The target is the bacterial malonate decarboxylase acyl carrier protein.

Target sequence: METLRFRFDGRQALPAGEHHALVGVVASGNLEVLLERLPLDGAMEIHIVTAARGFGEIWQAVLGDFAARHPLRDLRISINDVGATPAVVSLRLSQALEALQESAP

Starting nanobody (VHH), numbered sequentially along the chain: EVQLVESGGGLVQAGGSLRLSCAASGFTVSDYYMYWYRQAPGKQRVVVASISDDGTINYSNSVKGRFTISRDNAKNTVYLQMNSLKPEDTAVYYCARVGLDYDKFAYHWGQGTQVTVSS

A model of the two together, with the target as the first chain:
């Protein structure tokens, strides 16, 4: 099991909405994603707990690409990965952002 | 069993201070992200302070410079020192643990403690 942490500068505020969103289930999709609105001094933080070791560069590439497309401020993304590929993670992150924004009034 | 018990709330005049405590049991506070949230009447619950497992601290802009989060690992307790209190700080304050429960993310909340700041 490996823990990875990434921090990116954000530029865009999240649309109004819920404080958090939880997407996925480890048992059915090998992945769970938690998004939290937090005061992170304008940053987006991504924290990963993964069953696989040695994929740090792949995680960096996938998450760097995600952050470039969604440079969001004051968002923490926590990922519990027990066997998903980094490409599936990218899809789940997009779904989670959509879910977080859809719970806005 | 995970339990969080807040204490230290009360009535205080504007400009005063209070210290909230969150006594934790069933887990080690330094292994998790610990949060103080507050909920004003008729409003959503919002984060005011956090302390991560590695000791990193964050504050909302509305409390930065006035509130201090800390933890005492020997007592398994998280604190919120609130100084220069304003009527706008009136709320129920909740301690929360966030992280993996076995293999799924979960929030655990305390019962809350009332803080009332009179003008």
């Amino acid at each position: 099991m490996e823990t990875l942490r990434f921090r990116f500068d954000g530029r865009q505020a999240l649309p109004a909405g819920e404080h958090h969103a939880l997407v996925g289930v480890v048992a059915s999709g090998n992945l769970e994603v938690l998004l939290e609105r937090l005061p992170l001094d304008g940053a987006m933080e991504i924290h990963i707990v993964t069953a696989a070791r040695g994929f740090g560069e792949i995680w960096q590439a996938v998450l760097g690409d995600f952050a470039a497309r969604h440079p969001l401020r004051d968002l923490r993304i926590s990922i519990n990965d027990v066997g998903a590929t980094p490409a599936v993670v990218s899809l789940r992150l997009s779904q989670a952002l959509e879910a977080l924004q859809e719970s806005a009034p | 069993e995970v339990q969080l018990v807040e204490s230290g709330g009360g009535l205080v005049q504007a400009g005063g201070s209070l210290r909230l405590s969150c006594a934790a049991s069933g887990f080690t506070v330094s292994d998790y992200y610990m949060y103080w949230y507050r909920q004003a009447p008729g409003k959503q619950r919002v984060v005011v302070a956090s302390i991560s497992d590695d000791g990193t601290i964050n504050y909302s802009n509305s409390v930065k410079g006035r509130f201090t989060i800390s933890r005492d690992n020997a007592k398994n307790t998280v604190y919120l020192q609130m100084n220069s209190l304003k009527p706008e700080d009136t709320a129920v304050y909740y301690c929360a643990r966030v992280g993996l429960d076995y293999d799924k993310f979960a929030y655990h909340w305390g019962q809350g403690t009332q803080v009332t700041v009179s003008s």

All structures and binding effects described here came from computation, with no experimental measurement.

## Round 1: Tyr107Leu

The binder's Tyr107, in CDR3, lay against the target's His20 and Leu34 and formed a hydrogen bond with its Glu36. With leucine in its place, predicted binding was weaker than for the starting design, which remained the running best. The variant could not be placed reliably on the target, but leucine lacks both the ring and the hydroxyl, and either loss may have mattered.

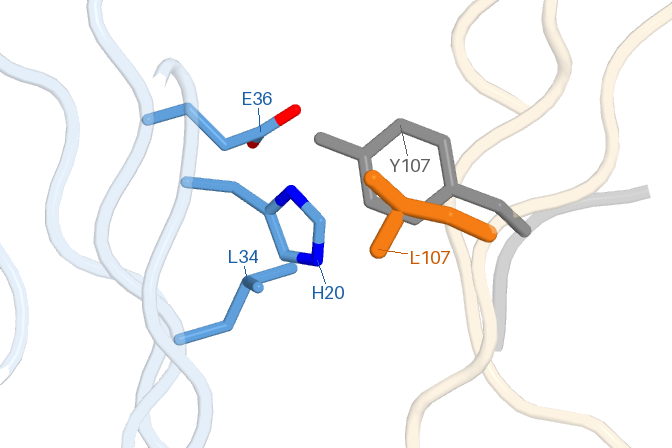
Tyr107Leu, with the old side chain in gray, the new one in orange, and target residues His20, Leu34 and Glu36 in blue. Throughout, dashed lines are the polar contacts of just the one model drawn; some don't hold up in repeat predictions, and the text doesn't count them.

## Round 2: Asp103Gly

Asp103 in CDR3, whose backbone was hydrogen-bonded to the target's Asn80, became glycine. Predicted affinity increased, and this variant became the running best. The backbone bond persisted, while binder Tyr35 gained packing against target Glu36, and binder Lys104 against target Val26. Glycine allows backbone shapes that other residues resist, so it may have let the loop settle more closely.

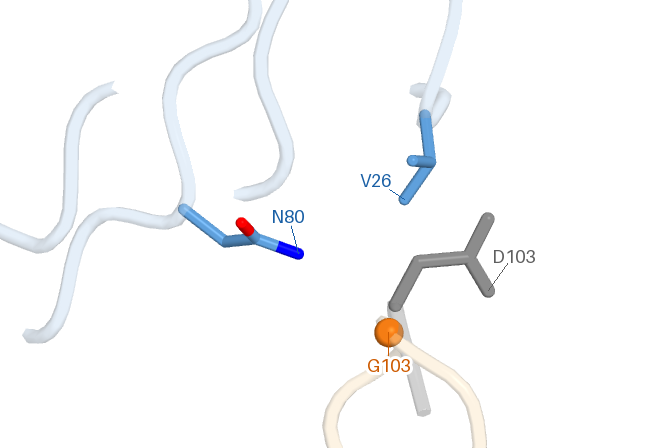
Asp103Gly, shown with the target's Val26 and Asn80.

## Round 3: Asp54Met

Methionine replaced Asp54, a CDR2 residue that formed a salt bridge with the target's Arg5. Computed binding went down sharply, and the change was dropped. No dependable model of the complex emerged; the likely cost was the loss of a negative charge beside the arginine.

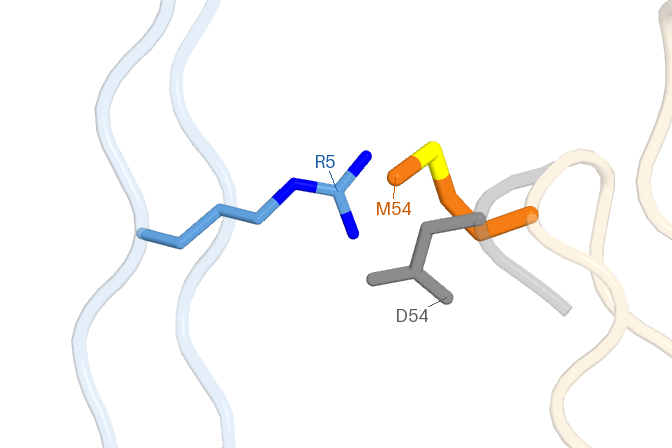
Asp54Met, shown with the target's Arg5.

## Round 4: Tyr107His

In the running best, Tyr107 rested against target His20, Leu34 and Glu36, still hydrogen-bonding to the glutamate. Changing it to histidine was predicted to destabilize the complex greatly, so tyrosine stayed. The new contacts were uncertain. Although histidine is aromatic and can donate a hydrogen bond, it may be too short to cover this patch and reach Glu36.

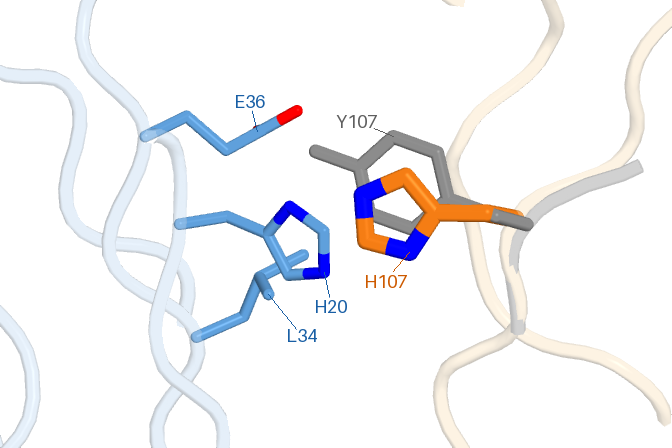
Tyr107His, with target residues His20, Leu34 and Glu36.

## Round 5: Asp54Glu

The binder's Asp54, paired with target Arg5, was lengthened to glutamate. Predicted affinity decreased, and aspartate was retained. Glutamate still formed the salt bridge, so the contacts alone did not explain the result. Its longer, more flexible side chain may have been costlier to hold in position.

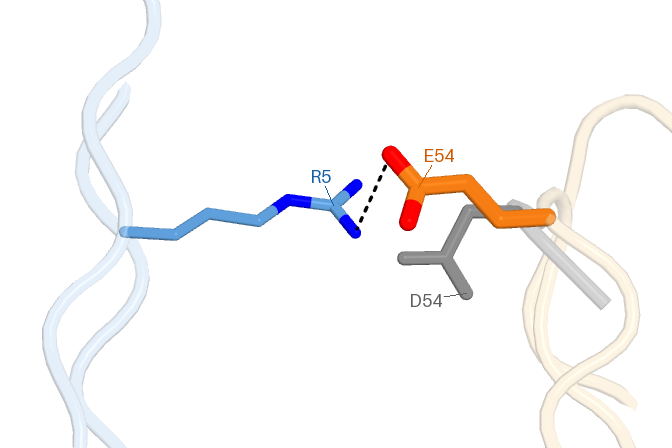
Asp54Glu, with Arg5 of the target.

## Round 6: Tyr35His

Tyr35 in CDR1, which hydrogen-bonded to target Glu36 and leaned on both Glu36 and Leu38, was changed to histidine. Predicted binding was essentially unchanged, and the running best kept its tyrosine. Histidine preserved the hydrogen bond and the Leu38 contact, though not the packing against Glu36, suggesting that a smaller polar ring could do most of the same work.

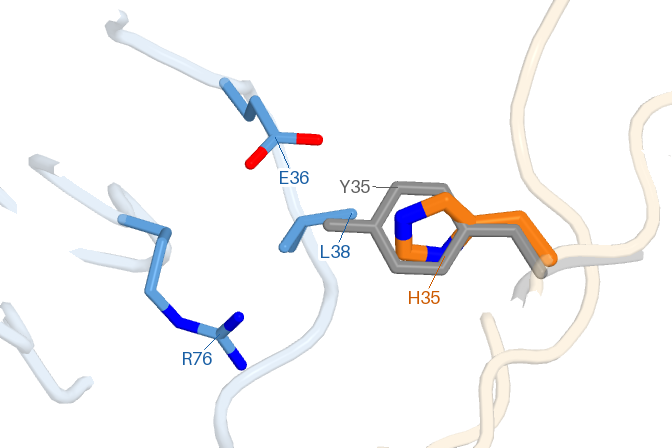
Tyr35His, with the target's Glu36, Leu38 and Arg76.

## Round 7: Phe105Tyr

Phe105 in CDR3 nestled among target Leu22, Glu32, Leu34, Ser78, Ile79 and Asn80, with a backbone hydrogen bond to Glu32. Tyrosine here made predicted binding much weaker and was not kept. How the variant would sit was unclear. Tyrosine adds only a hydroxyl, which may have found neither room nor a bonding partner in this partly hydrophobic site.

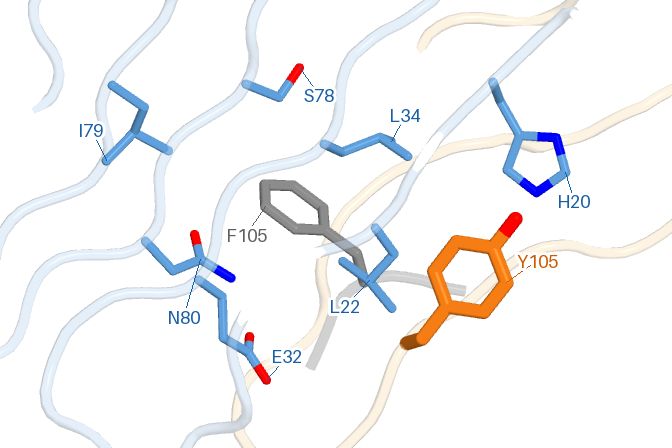
Phe105Tyr, with target residues including Leu22, Glu32, Leu34, Ser78, Ile79 and Asn80.

## Round 8: Asp53Ser

Like its CDR2 neighbor Asp54, Asp53 formed a salt bridge with target Arg5. When it became serine, predicted affinity decreased steeply, leaving the running best as it was. The model offered no trustworthy arrangement, but a short, neutral serine probably could not replace the carboxylate's attraction to arginine.

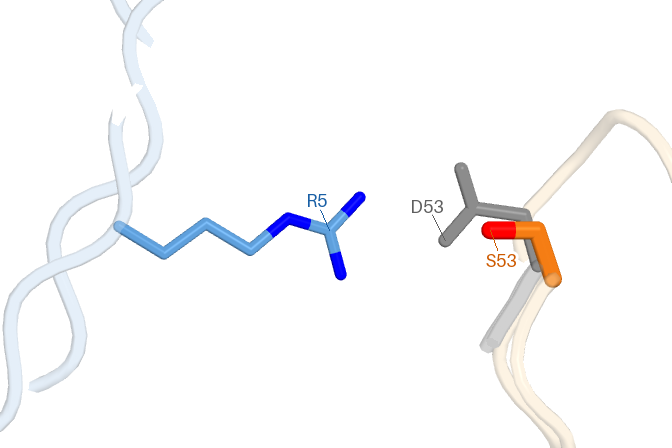
Asp53Ser, overlaid on the running best's pose, with the target's Arg5.

## Round 9: Asp54Ile

Isoleucine took the place of binder Asp54, the other partner of target Arg5. The change was predicted to destabilize the complex severely and was set aside. The binding geometry was unresolved. Isoleucine's branching might have strained the loop, but the missing charge would also account for the result with methionine.

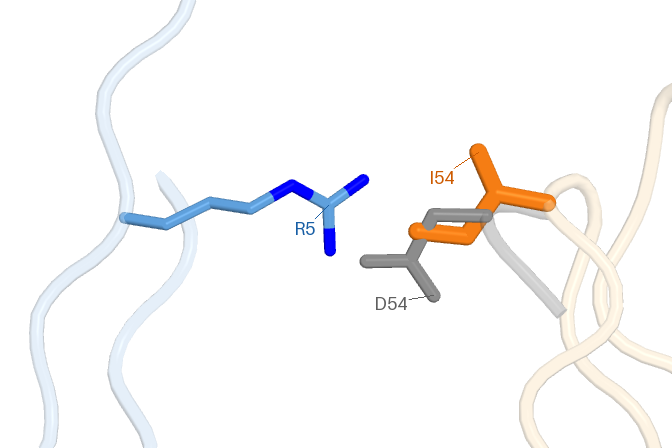
Asp54Ile, drawn with target residue Arg5.

## Round 10: Tyr107Lys

Binder Tyr107, with its packing around target His20 and Leu34 and its hydrogen bond to Glu36, was exchanged for lysine. Computed binding went far down, and tyrosine again stayed. Lysine could in principle pair with Glu36, but no reliable structure supported this. Together with leucine and histidine, it suggested a need for both a broad ring and a polar tip.

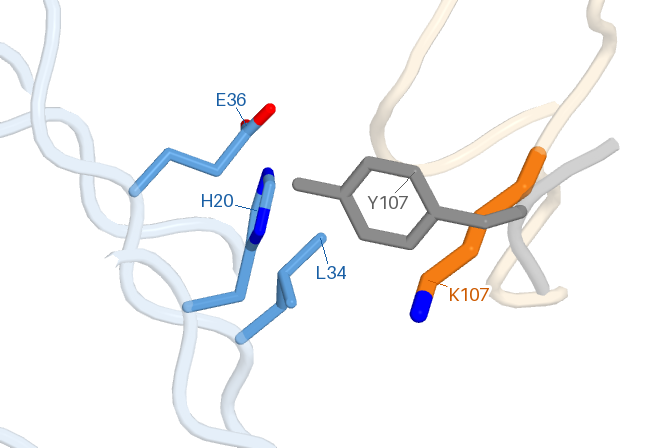
Tyr107Lys, with His20, Leu34 and Glu36 of the target.

## Round 11: Leu100Tyr

Leu100 in CDR3, which rested on the target's Asn80, became tyrosine. Predicted binding was far weaker than for the running best, which kept leucine. The variant's contacts could not be established, though the longer, rigid ring may not have fitted the space that leucine occupied.

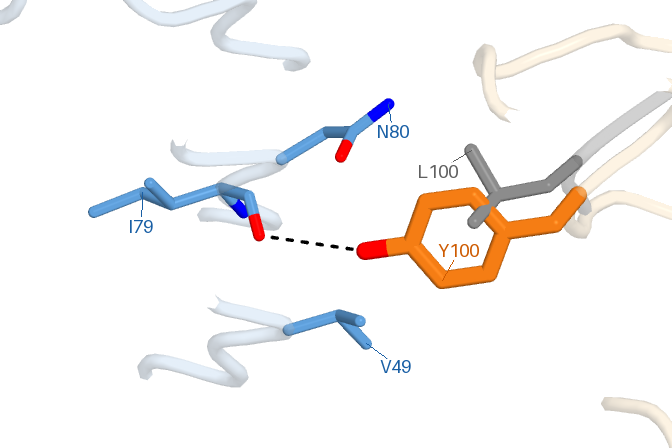
Leu100Tyr, with target residues Val49, Ile79 and Asn80.

## Round 12: Asp54Leu

Leucine was substituted for binder Asp54 at its salt bridge with target Arg5. A large decrease in predicted affinity followed, and the change was discarded. No clear docking arrangement was found. Leucine roughly resembles aspartate in shape, which pointed to charge as the main need: every hydrophobic replacement here cost more than glutamate did.

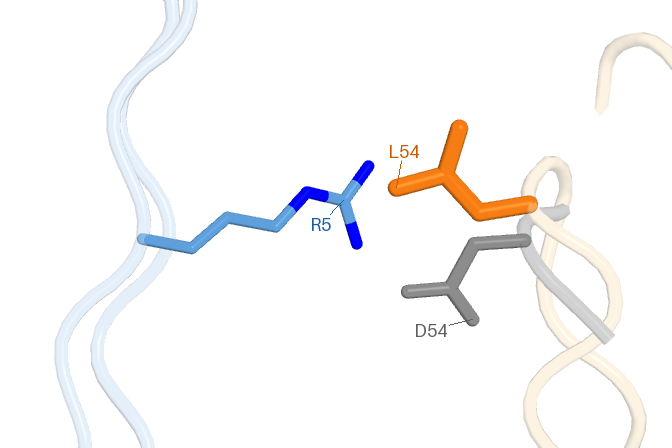
Asp54Leu, shown with Arg5 of the target.

## Round 13: Ser52Ile

Ser52 in CDR2, which had no consistent contact with the target, was changed to isoleucine. Predicted binding became much stronger, and the variant, also carrying Asp103Gly, became the running best. Ile52 only grazed target Arg5, His47 and Arg76, too lightly to explain so large an effect. It may have filled a gap at the interface or steadied the loop that presents Asp53 and Asp54.

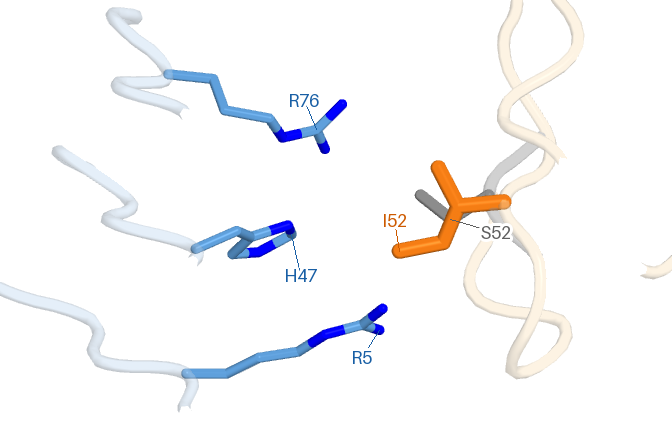
Ser52Ile, with the target's Arg5, His47 and Arg76.

## Round 14: Tyr33Ala

In the new running best, Tyr33 of CDR1 hydrogen-bonded to target Arg5 and His47 and lay against His47 and Arg76. Trimming it to alanine sent computed binding down sharply, so the change was not kept.

Alanine made no lasting target contact. Binder Tyr35 also lost a hydrogen bond to target Arg76, and binder Asn58 replaced Ser60 against target Pro39. The ring at position 33 probably supported the surrounding interface as well as making its own contacts.

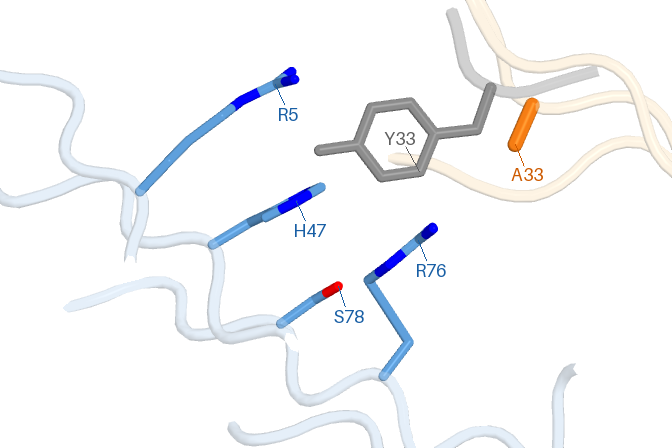
Tyr33Ala, with target residues Arg5, His47, Arg76 and Ser78.

## Round 15: Tyr35Trp

Binder Tyr35, by now hydrogen-bonded to target Glu36 and Arg76 and packed against Glu36 and Leu38, became tryptophan. This was predicted to destabilize the complex greatly, and the running best stood. The variant's placement was uncertain. Since histidine had been tolerated earlier, the bulk of tryptophan's double ring was a plausible cause.

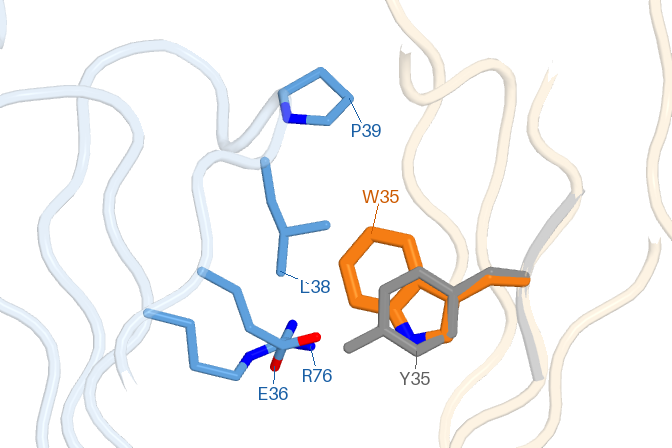
Tyr35Trp, overlaid on the running best's pose, with target Glu36, Leu38, Pro39 and Arg76.

## Round 16: Gly103Ala

Alanine replaced Gly103 in CDR3, where the backbone hydrogen-bonded to target Asn80. Computed binding went down, so glycine was retained. The bond survived, as it had with aspartate, and could not account for the difference. Glycine's advantage over both residues suggested that even a small side chain hindered the loop's preferred shape.

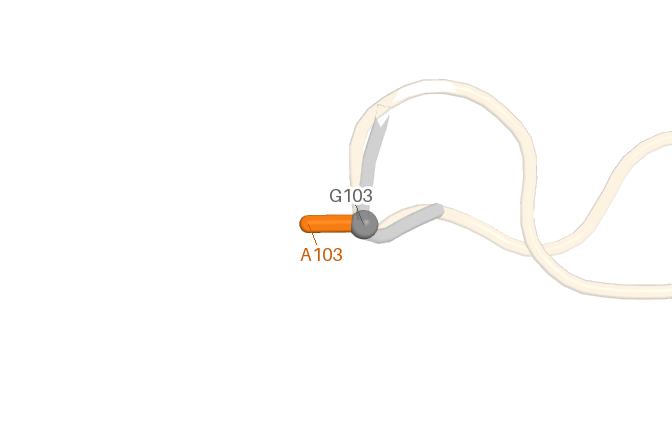
Gly103Ala, with no target residue near enough to be drawn.

## Round 17: Tyr33Gln

Binder Tyr33, which bonded to target Arg5 and His47 and packed against His47 and Arg76, was changed to glutamine. Predicted affinity decreased, and tyrosine stayed. Glutamine gave up those interactions for a hydrogen bond to Arg76, while binder Asn58 gained contact with target Pro39. The new bond may explain why glutamine cost less than alanine, though neither could supply the ring's packing.

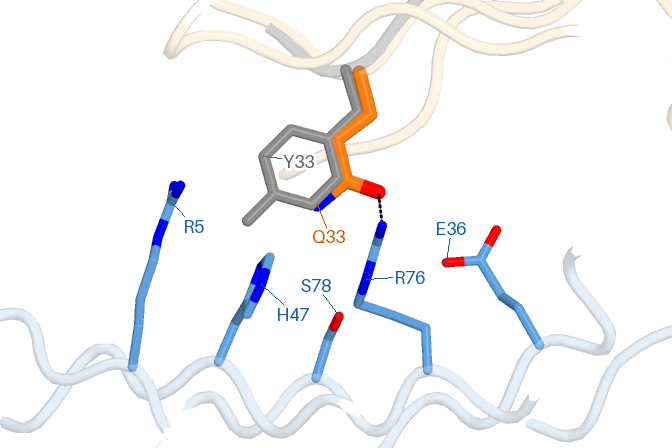
Tyr33Gln, with the target's Arg5, Glu36, His47, Arg76 and Ser78.

## What the predictions favor

The best design overall came from round 13 and carried Ser52Ile and Asp103Gly. Its predicted binding was much stronger than the starting design's, and its interface was modelled with moderate confidence.

Final sequence: EVQLVESGGGLVQAGGSLRLSCAASGFTVSDYYMYWYRQAPGKQRVVVASIIDDGTINYSNSVKGRFTISRDNAKNTVYLQMNSLKPEDTAVYYCARVGLDYGKFAYHWGQGTQVTVSS

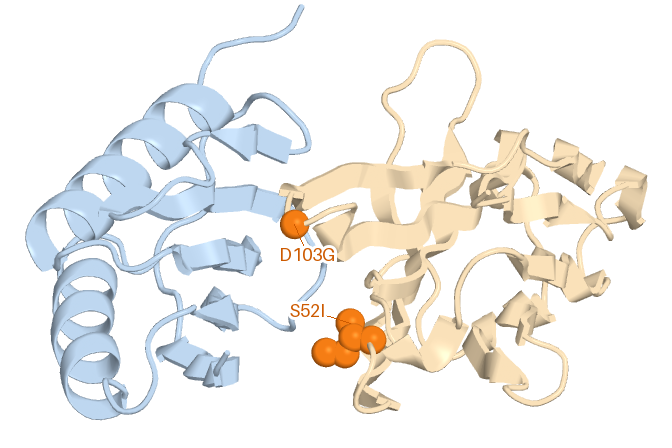
The whole final complex, with the target in pale blue, the binder in pale orange, and the side chains that differ from the start as orange spheres.

Against this target, the predictions favored negative charge facing its Arg5, supplied by aspartates at binder positions 53 and 54, with isoleucine rather than serine at 52. They also favored particular aromatic residues on the target's strands: Tyr33 against His47 and Arg76, tyrosine or possibly histidine at 35 beside Glu36, Phe105 in the site around Leu22 and Leu34, and Tyr107 spanning His20, Leu34 and Glu36. Near target Asn80, leucine suited binder position 100 and glycine suited 103. The binder's framework residues Val47, Ser60 and Lys64 met the target loop from Leu38 to Asp41, but their importance was not tested.

The predictions argued against removing either aspartate's charge, lengthening Asp54, giving position 103 a side chain, or trading Tyr33 or Tyr107 for smaller or nonaromatic residues. They also disfavored extra bulk at 35, 100 and 105, where even a hydroxyl added to Phe105 greatly weakened predicted binding.